# Mutating a minibinder against a heavy metal-associated plant protein

The target is a heavy metal-associated isoprenylated plant protein from Pentapetalae.

Target sequence: MADKVTVMVLKVVDLHCYSCYKKIKKVLCKFPEIRNQVYDEKANTVTITVVCCNPEKIRDKLCCKGGKTITKIDIKGPLPQPQPPPPPPPPPPPPSCTG

Starting binder sequence: MKKSEKLKKLEKVKKGREEAAEGKGSMEEFLSLLEEFDDVFVDSDNEEIAKAVHRFYMAANDAYIKGMKPEEIKEKYWEPYMDKLFELVEKEEQ

Co-folded model of the target and the binder:
């Protein structure tokens, strides 16, 4: 199994709040697979680079551990493994992680 | 965190800032170094330093998102924030 380099964009509730920032930071620190983090306070997003075999599993764990603080996670970036045929991507995140 | 570890991290941040501003290092590597530096101070008893480190880290993120040229980043974002941050860290560690 080869590791994949994947970019994920996490939508968060409020990066302007230092307490909320610290909560997000603590969640991301639990994942050694995360290599880079870029915080965008205007967009309320955190863009991360993840190196792992199964980026969808990391996405699911982030969604669950982030609770209400992470509202949406979009996966971007190259997939060195064969992909399913490219349908138009479904736009919505799974609602199960919405608090 | 011990004083010598904080000062070592500070020196690495100073070097990383200069390398990124000159195009020698990547901005991504510098942001990763700043993330580690922010971790050192996030639980600090000195909230002034913790918030200053946080604001600098956010300013570096904003500069990266905007795709600013290294010279502009150094003069507009890093020097105003970094000089104050260095003063605060060195004062606390005396």
């Amino acid at each position: 199994m080869a590791d994949k380099v994947t970019v994920m964009v996490l939508k968060v509730v409020d990066l302007h709040c230092y307490s909320c920032y610290k909560k997000i930071k603590k969640v991301l620190c639990k994942f050694p697979e995360i290599r880079n983090q870029v915080y965008d306070e205007k967009a309320n997003t955190v863009t991360i680079t993840v190196v792992c075999c199964n980026p969808e599993k990391i996405r699911d764990k982030l969604c669950c551990k982030g609770g209400k603080t992470i509202t949406k996670i979009d996966i971007k970036g190259p997939l060195p493994q064969p992909q399913p045929p490219p349908p138009p991507p479904p736009p919505p995140p799974p609602p199960s992680c919405t608090g | 965190m011990k004083k010598s570890e904080k000062l070592k991290k500070l020196e690495k941040v100073k070097k990383g800032r200069e390398e990124a501003a000159e195009g020698k290092g990547s901005m991504e590597e510098f942001l990763s170094l700043l993330e580690e530096f922010d971790d050192v101070f996030v639980d600090s008893d000195n909230e002034e330093i913790a918030k200053a480190v946080h604001r600098f880290y956010m300013a570096a993120n904003d500069a990266y998102i905007k795709g600013m040229k290294p010279e502009e980043i150094k003069e507009k974002y890093w020097e105003p924030y970094m000089d104050k941050l260095f003063e605060l860290v060195e004062k606390e560690e005396q």

Every structure and binding outcome described here is a computational prediction, not a measurement.

## 1. D38N

The starting design is the first template. Its D38, in helix 2, lies against target Y21, hydrogen-bonds to it and forms a salt bridge with target K25. Changing it to asparagine is expected to hurt badly.

N38 keeps only the hydrogen bond. An amide resembles aspartate in shape but has no charge, so the lost pairing with lysine is the likely cost.

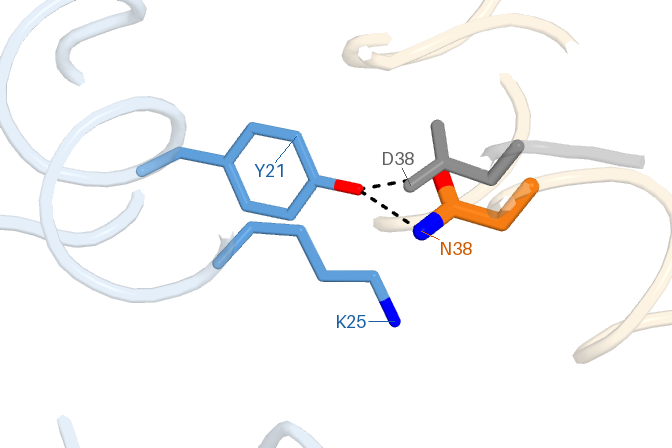
D38N near target Y21 and K25, with the old binder laid onto the new pose (old side chain gray, new orange, target residues blue). These views use one predicted model apiece and draw its polar contacts as dashes; the text counts only contacts that most of the models share.

## 2. V53I

Binder V53, in helix 3, has no steady target contact, and isoleucine lengthens it by one carbon. This is expected to hurt severely.

The variant has no reliable predicted placement on the target. The contacts do not explain why.

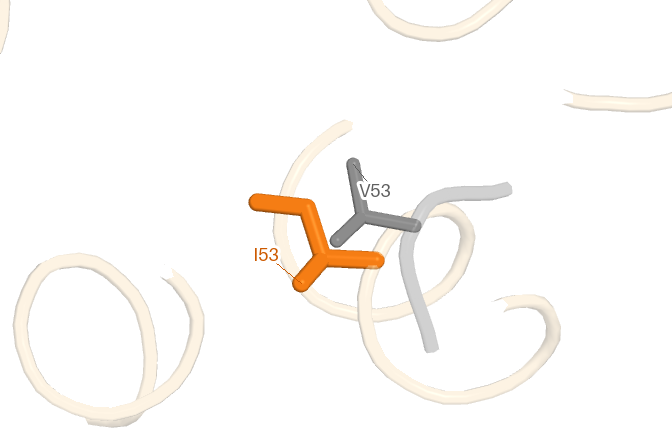
V53I, with no target residue near enough to draw.

## 3. Y57N

In helix 3, binder Y57 rests against target Y21 and Y39. Asparagine here is expected to hurt greatly.

No convincing pose emerges. A small, neutral amide probably gives up the aromatic packing without supplying anything in its place.

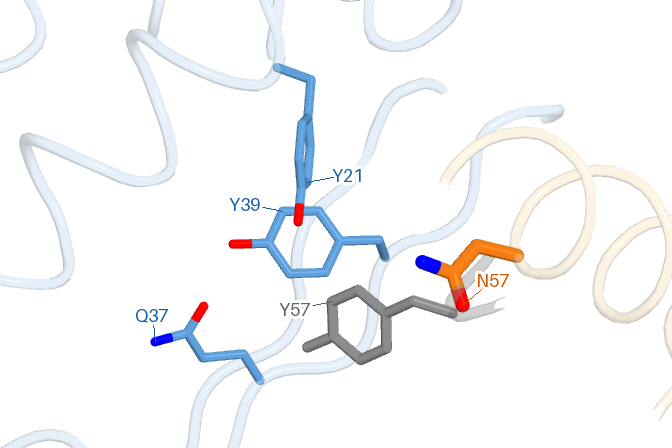
Y57N laid onto the template's pose, with target Y21, Q37 and Y39.

## 4. H54M

Binder H54, also in helix 3, touches target Y18 and Y21. The swap to methionine is expected to hurt a great deal.

The binder's placement is again uncertain. A flexible chain may be a poor substitute for a flat ring beside these tyrosines.

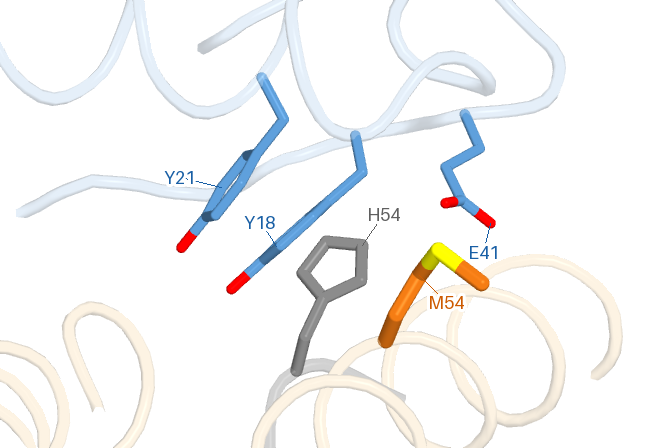
H54M laid onto the template's pose, with target Y18, Y21 and E41.

## 5. M58Q

From helix 3, binder M58 reaches target Y21, Y39 and E41. Glutamine, though similar in length, is expected to hurt sharply.

The complex cannot be modelled with confidence. The tyrosine surface plausibly prefers nonpolar methionine to an amide that needs hydrogen-bond partners.

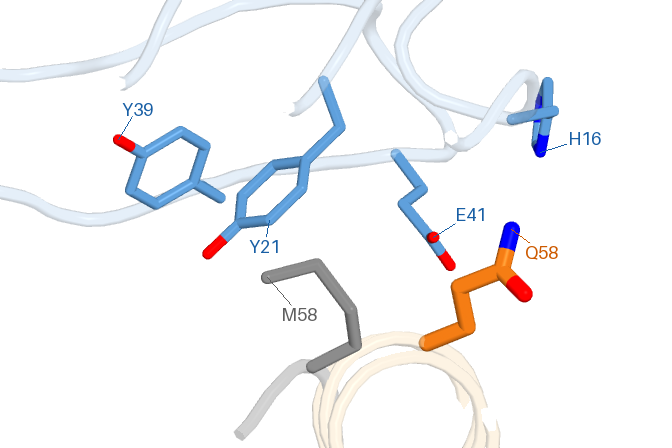
M58Q laid onto the template's pose, with target H16, Y21, Y39 and E41.

## 6. E35S/H54W/Y64W

Binder E35, in helix 2, forms a salt bridge with target K25. In helix 3, H54 touches target Y18 and Y21, and Y64 touches target V38. Together the mutations are expected to make little difference, so the template stays.

S35 hydrogen-bonds to target K25, both tryptophans preserve the earlier packing, and W54 adds target H16 and C17. Gains and losses may cancel, but their shares cannot be separated.

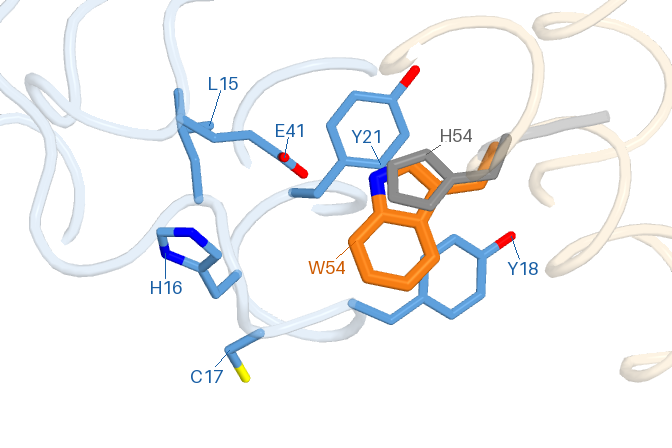
H54W among target L15, H16, C17, Y18, Y21 and E41.

## 7. D39N

Binder D39, in helix 2, lies against target K25 and pairs with its charge. Asparagine is expected neither to help nor to hurt, and is not kept.

N39 hydrogen-bonds to the same lysine. In this pose, charge seems to matter less at binder position 39 than at 38.

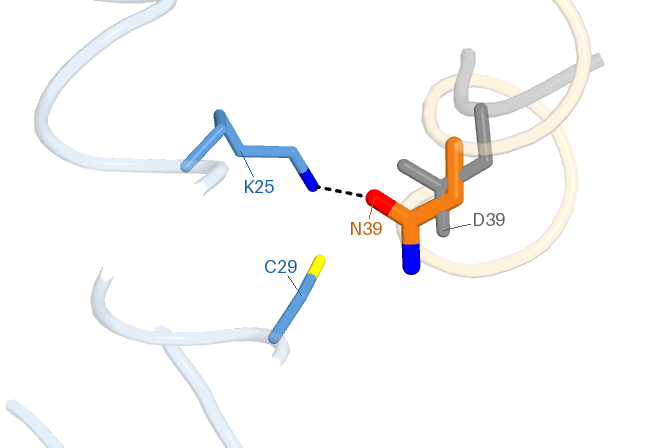
D39N beside target K25 and C29.

## 8. E35N/Y57D/N61S

Binder E35 pairs with target K25, while Y57 lies against target Y21 and Y39. Binder N61, in helix 3, touches target V38 and Y39 and hydrogen-bonds to the latter's backbone. The combination is expected to help greatly, and it becomes the template.

The binder takes a different pose. D57 still touches both tyrosines, and adds a hydrogen bond to target Y21 and a salt bridge to target K25. N35 leaves that lysine and only grazes the target, while S61 preserves the contacts of N61. Supplying an acid from helix 3 may favor the new arrangement, though no single mutation can be credited.

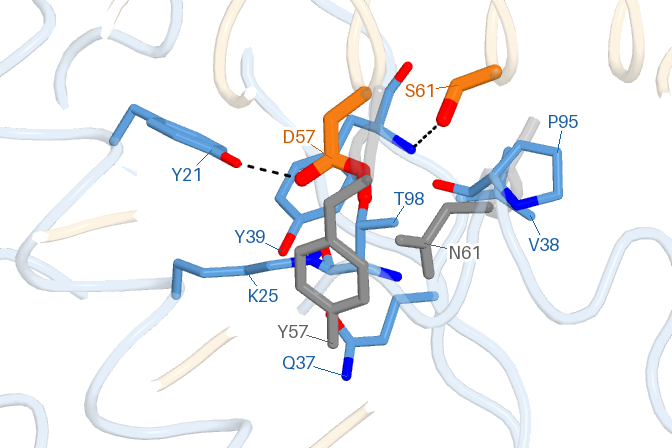
Y57D and N61S near target Y21, K25, V38 and Y39, with the old binder laid onto the new pose.

## 9. F56M/S61N/I73T

Binder F56 in helix 3 and I73 in helix 4 lack steady target contacts, whereas S61 touches target V38 and Y39. Mutating all three is expected to hurt badly.

N61 retains its bond to the target Y39 backbone but leaves V38. The pose shifts, and binder D39 loses its bonds to target K26. The larger residue at 61 or altered packing within the binder could be responsible.

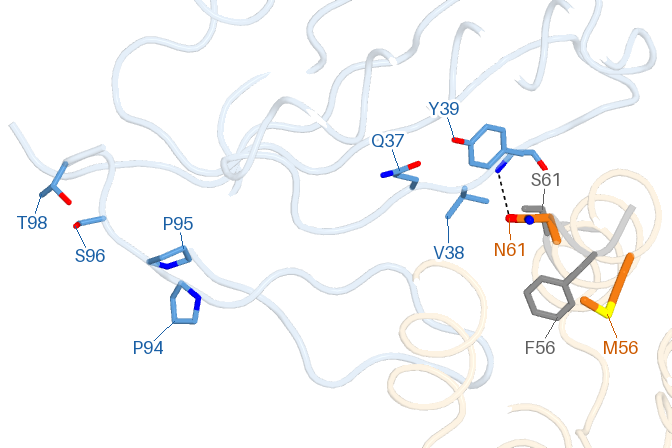
S61N and F56M with target Q37, V38, Y39 and P94.

## 10. S32N

Binder S32 sits in helix 2 without a steady target partner. Asparagine is expected to hurt.

N32 finds no partner either, although the pose shifts. The contacts leave this result unexplained.

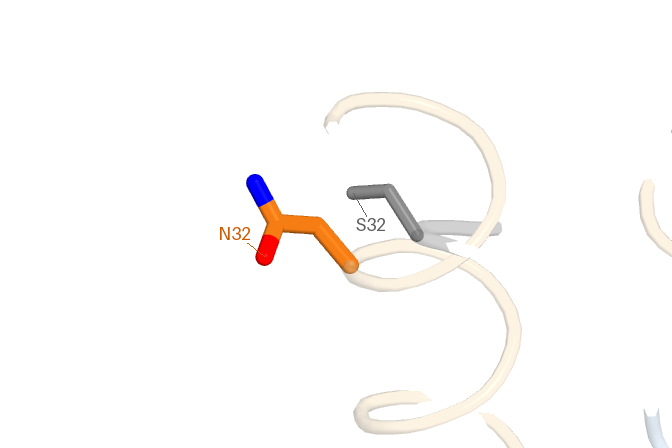
S32N, with no target residue within drawing range.

## 11. D62R

In helix 3, binder D62 makes no lasting contact with the target. Reversing its charge is expected to hurt.

R62 gains a salt bridge to target E41, but the binder moves: A50 leaves target Y18, and H54 leaves target L15 and H16. The new pairing apparently costs more than it returns.

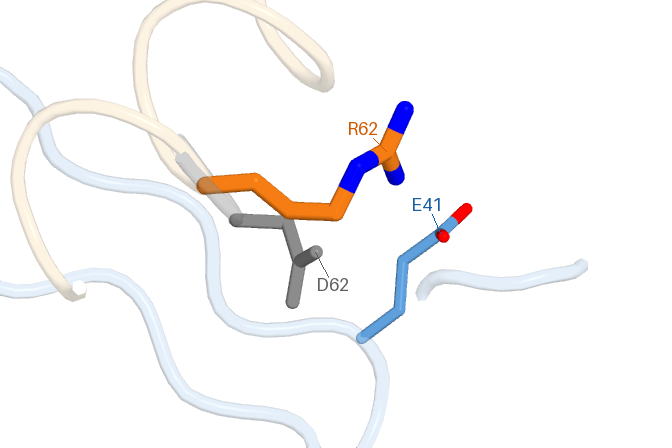
D62R beside target E41.

## 12. A50G

Binder A50, in helix 3, rests on target Y18. Removing its methyl group is expected to help, and this variant becomes the template.

G50 only brushes target Y18, but binder E47 and K51 now lie against that ring, and N35 hydrogen-bonds to the target C29 backbone. Glycine usually destabilizes helices, yet here the freed space may let neighboring residues settle onto the target.

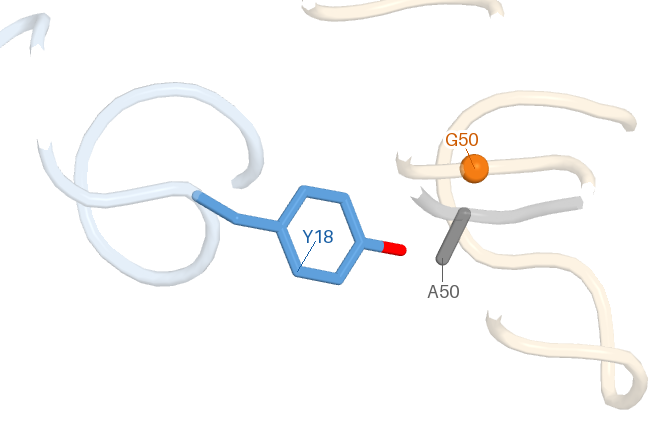
A50G beside target Y18.

## 13. V42L

Binder V42, in helix 2, nestles among target Y21, K22, K25 and K26 and makes a backbone hydrogen bond with target Y18. The larger leucine is expected to hurt.

L42 packs only against target K25, and its backbone bond moves to K22. Compact valine probably fits this stretch of target helix more closely.

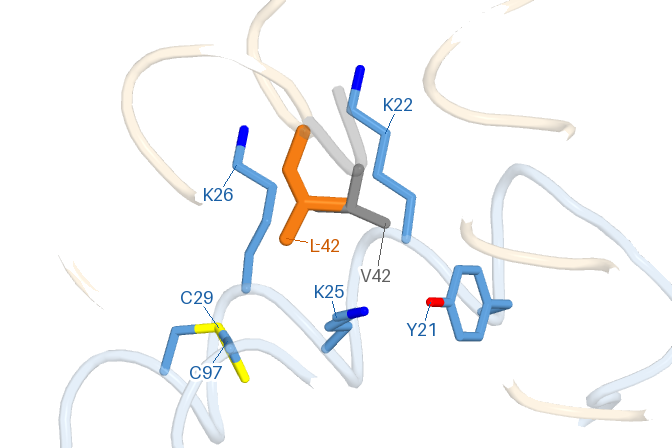
V42L among target Y21, K22, K25 and K26.

## 14. L31D/V53I/F56W

Binder L31, in helix 2, grazes target R35. In helix 3, V53 grazes target Y21 and F56 now rests on target P94. The expected net effect is negligible, and the template is unchanged.

D31 and I53 remain marginal, while W56 loses the proline contact. V53I was expected to hurt severely in the starting design, so its effect seems to depend on the pose or the accompanying mutations.

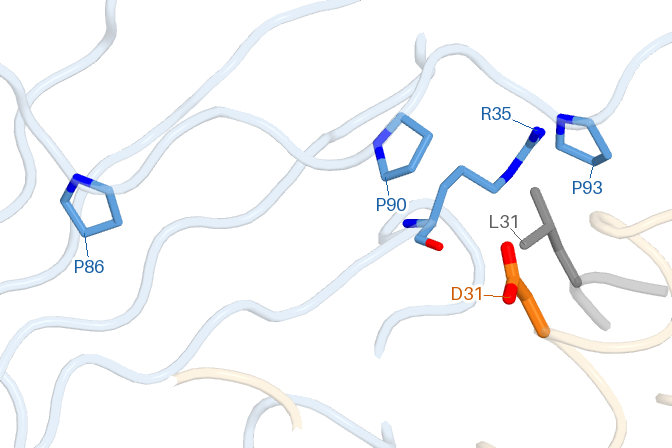
L31D with target R35, P86, P90 and P93.

## 15. E28M

Binder E28, in helix 2, has no regular contact with the target. Methionine is expected to leave binding about the same and is not carried forward.

M28 reaches target R35, but a contact at the interface's edge may be too exposed to contribute much.

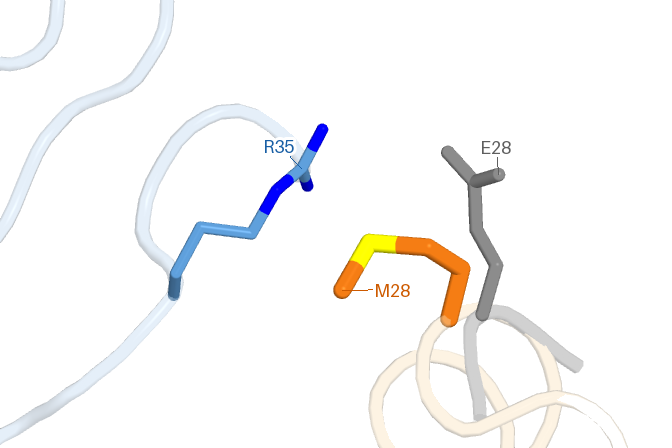
E28M beside target R35.

## 16. A21L

In helix 1, binder A21 has no steady target partner. Leucine there is expected to hurt severely.

L21 gains none, while binder N35 and D39 lose hydrogen bonds to target C29 and K26, and V42 leaves target Y21. The added bulk may disturb how the binder's helices fit together.

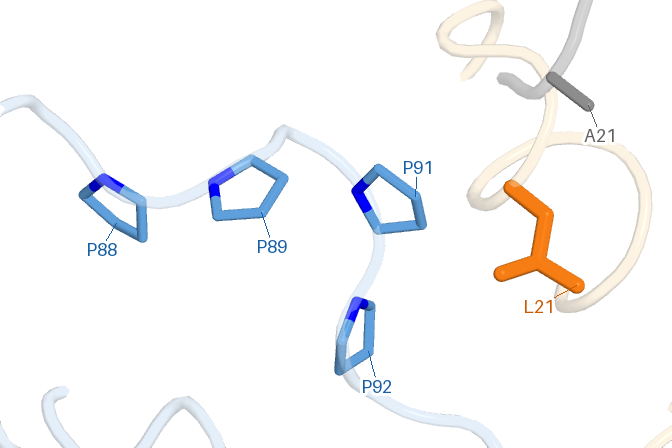
A21L with target P88, P89, P91 and P92.

## 17. D38M

In this template, binder D38 lies against target K25 and forms a salt bridge with it. Replacing it with methionine is expected to hurt greatly.

M38 touches target C29 instead, and binder D39 loses its hold on target K26 and C29. As with D38N, the likely cause is removal of the negative charge.

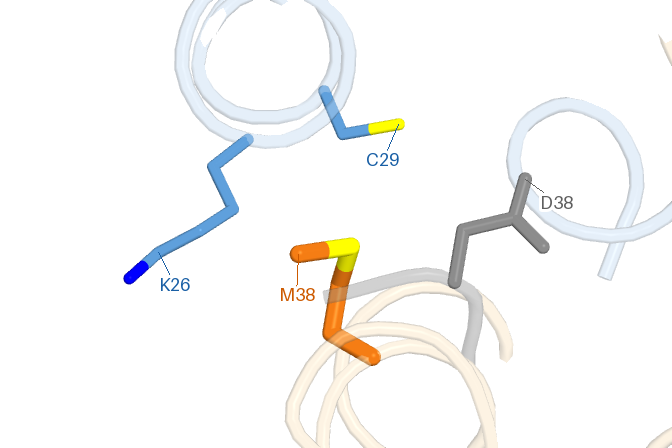
D38M near target K26 and C29, with the old binder laid onto the new pose.

## 18. D43Q

Binder D43, in the loop after helix 2, touches target K22 and K26, forming a salt bridge with the latter. Glutamine is expected to hurt a great deal.

Q43 keeps only the packing against target K26, and binder D39 and V42 also lose contacts. The acid probably anchors this loop to the lysine-rich target helix.

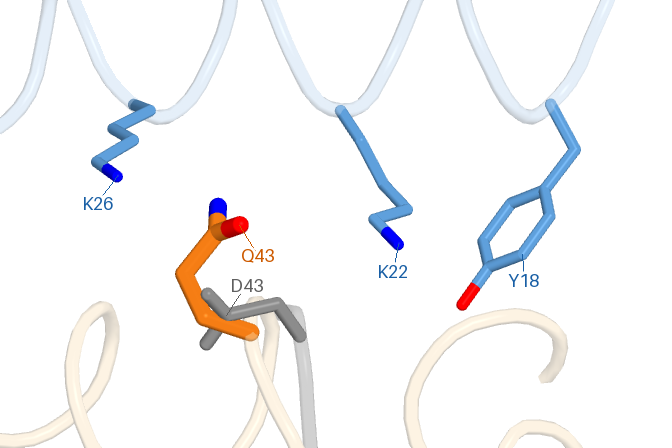
D43Q with target Y18, K22 and K26.

## 19. H54Y

Binder H54 now hydrogen-bonds to the target L15 backbone and touches target H16, Y18 and Y21. A tyrosine in its place is expected to hurt.

Y54 bonds to the backbones of target L15 and H16 and still touches both tyrosines. However, binder N35 loses its bond to target C29, and R55 its salt bridge to target E41. The longer side chain may satisfy local partners by displacing the binder.

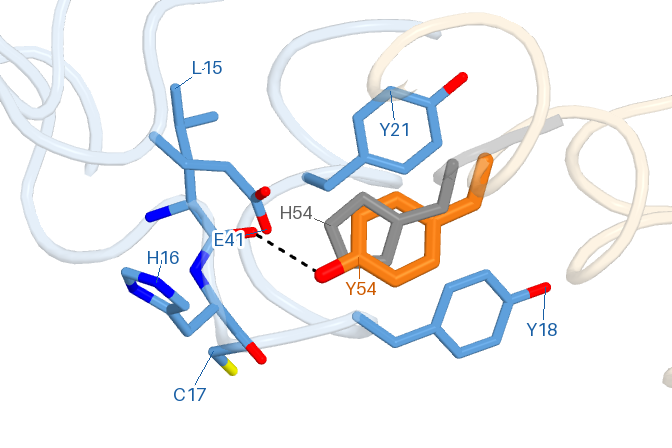
H54Y among target L15, H16, C17, Y18, Y21 and E41.

## What this target wants from a binder

The best design carries E35N/A50G/Y57D/N61S, which together are expected to help greatly relative to the start. Its interface is predicted with confidence.

Final binder sequence: MKKSEKLKKLEKVKKGREEAAEGKGSMEEFLSLLNEFDDVFVDSDNEEIGKAVHRFDMAASDAYIKGMKPEEIKEKYWEPYMDKLFELVEKEEQ

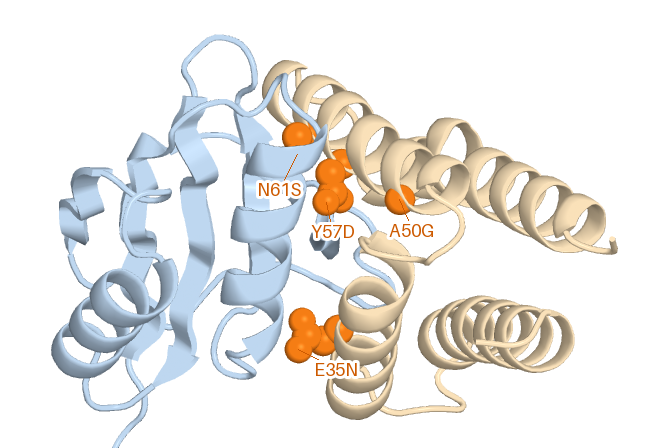
The final complex, with the target pale blue, the binder pale orange and side chains that differ from the start as orange spheres.

The predictions favor acids facing the target's lysines: binder D38 and D57 for target K25, and binder D39 and D43 for target K26. Around target Y18, Y21 and Y39, they favor a close fit, with compact valine at binder position 42, glycine at 50, histidine's ring at 54 and nonpolar methionine at 58. Small polar residues at binder positions 35 and 61 bond to the target backbone, though their benefit appears only in combination with D57. Binder Y64 and I65 cover target V38.

The predictions argue against neutralizing binder D38 or D43, placing a neutral amide at 57 or 58, introducing leucine at 21 or 42, and using methionine or tyrosine at 54. They also disfavor adding a local contact when it pulls established ones apart.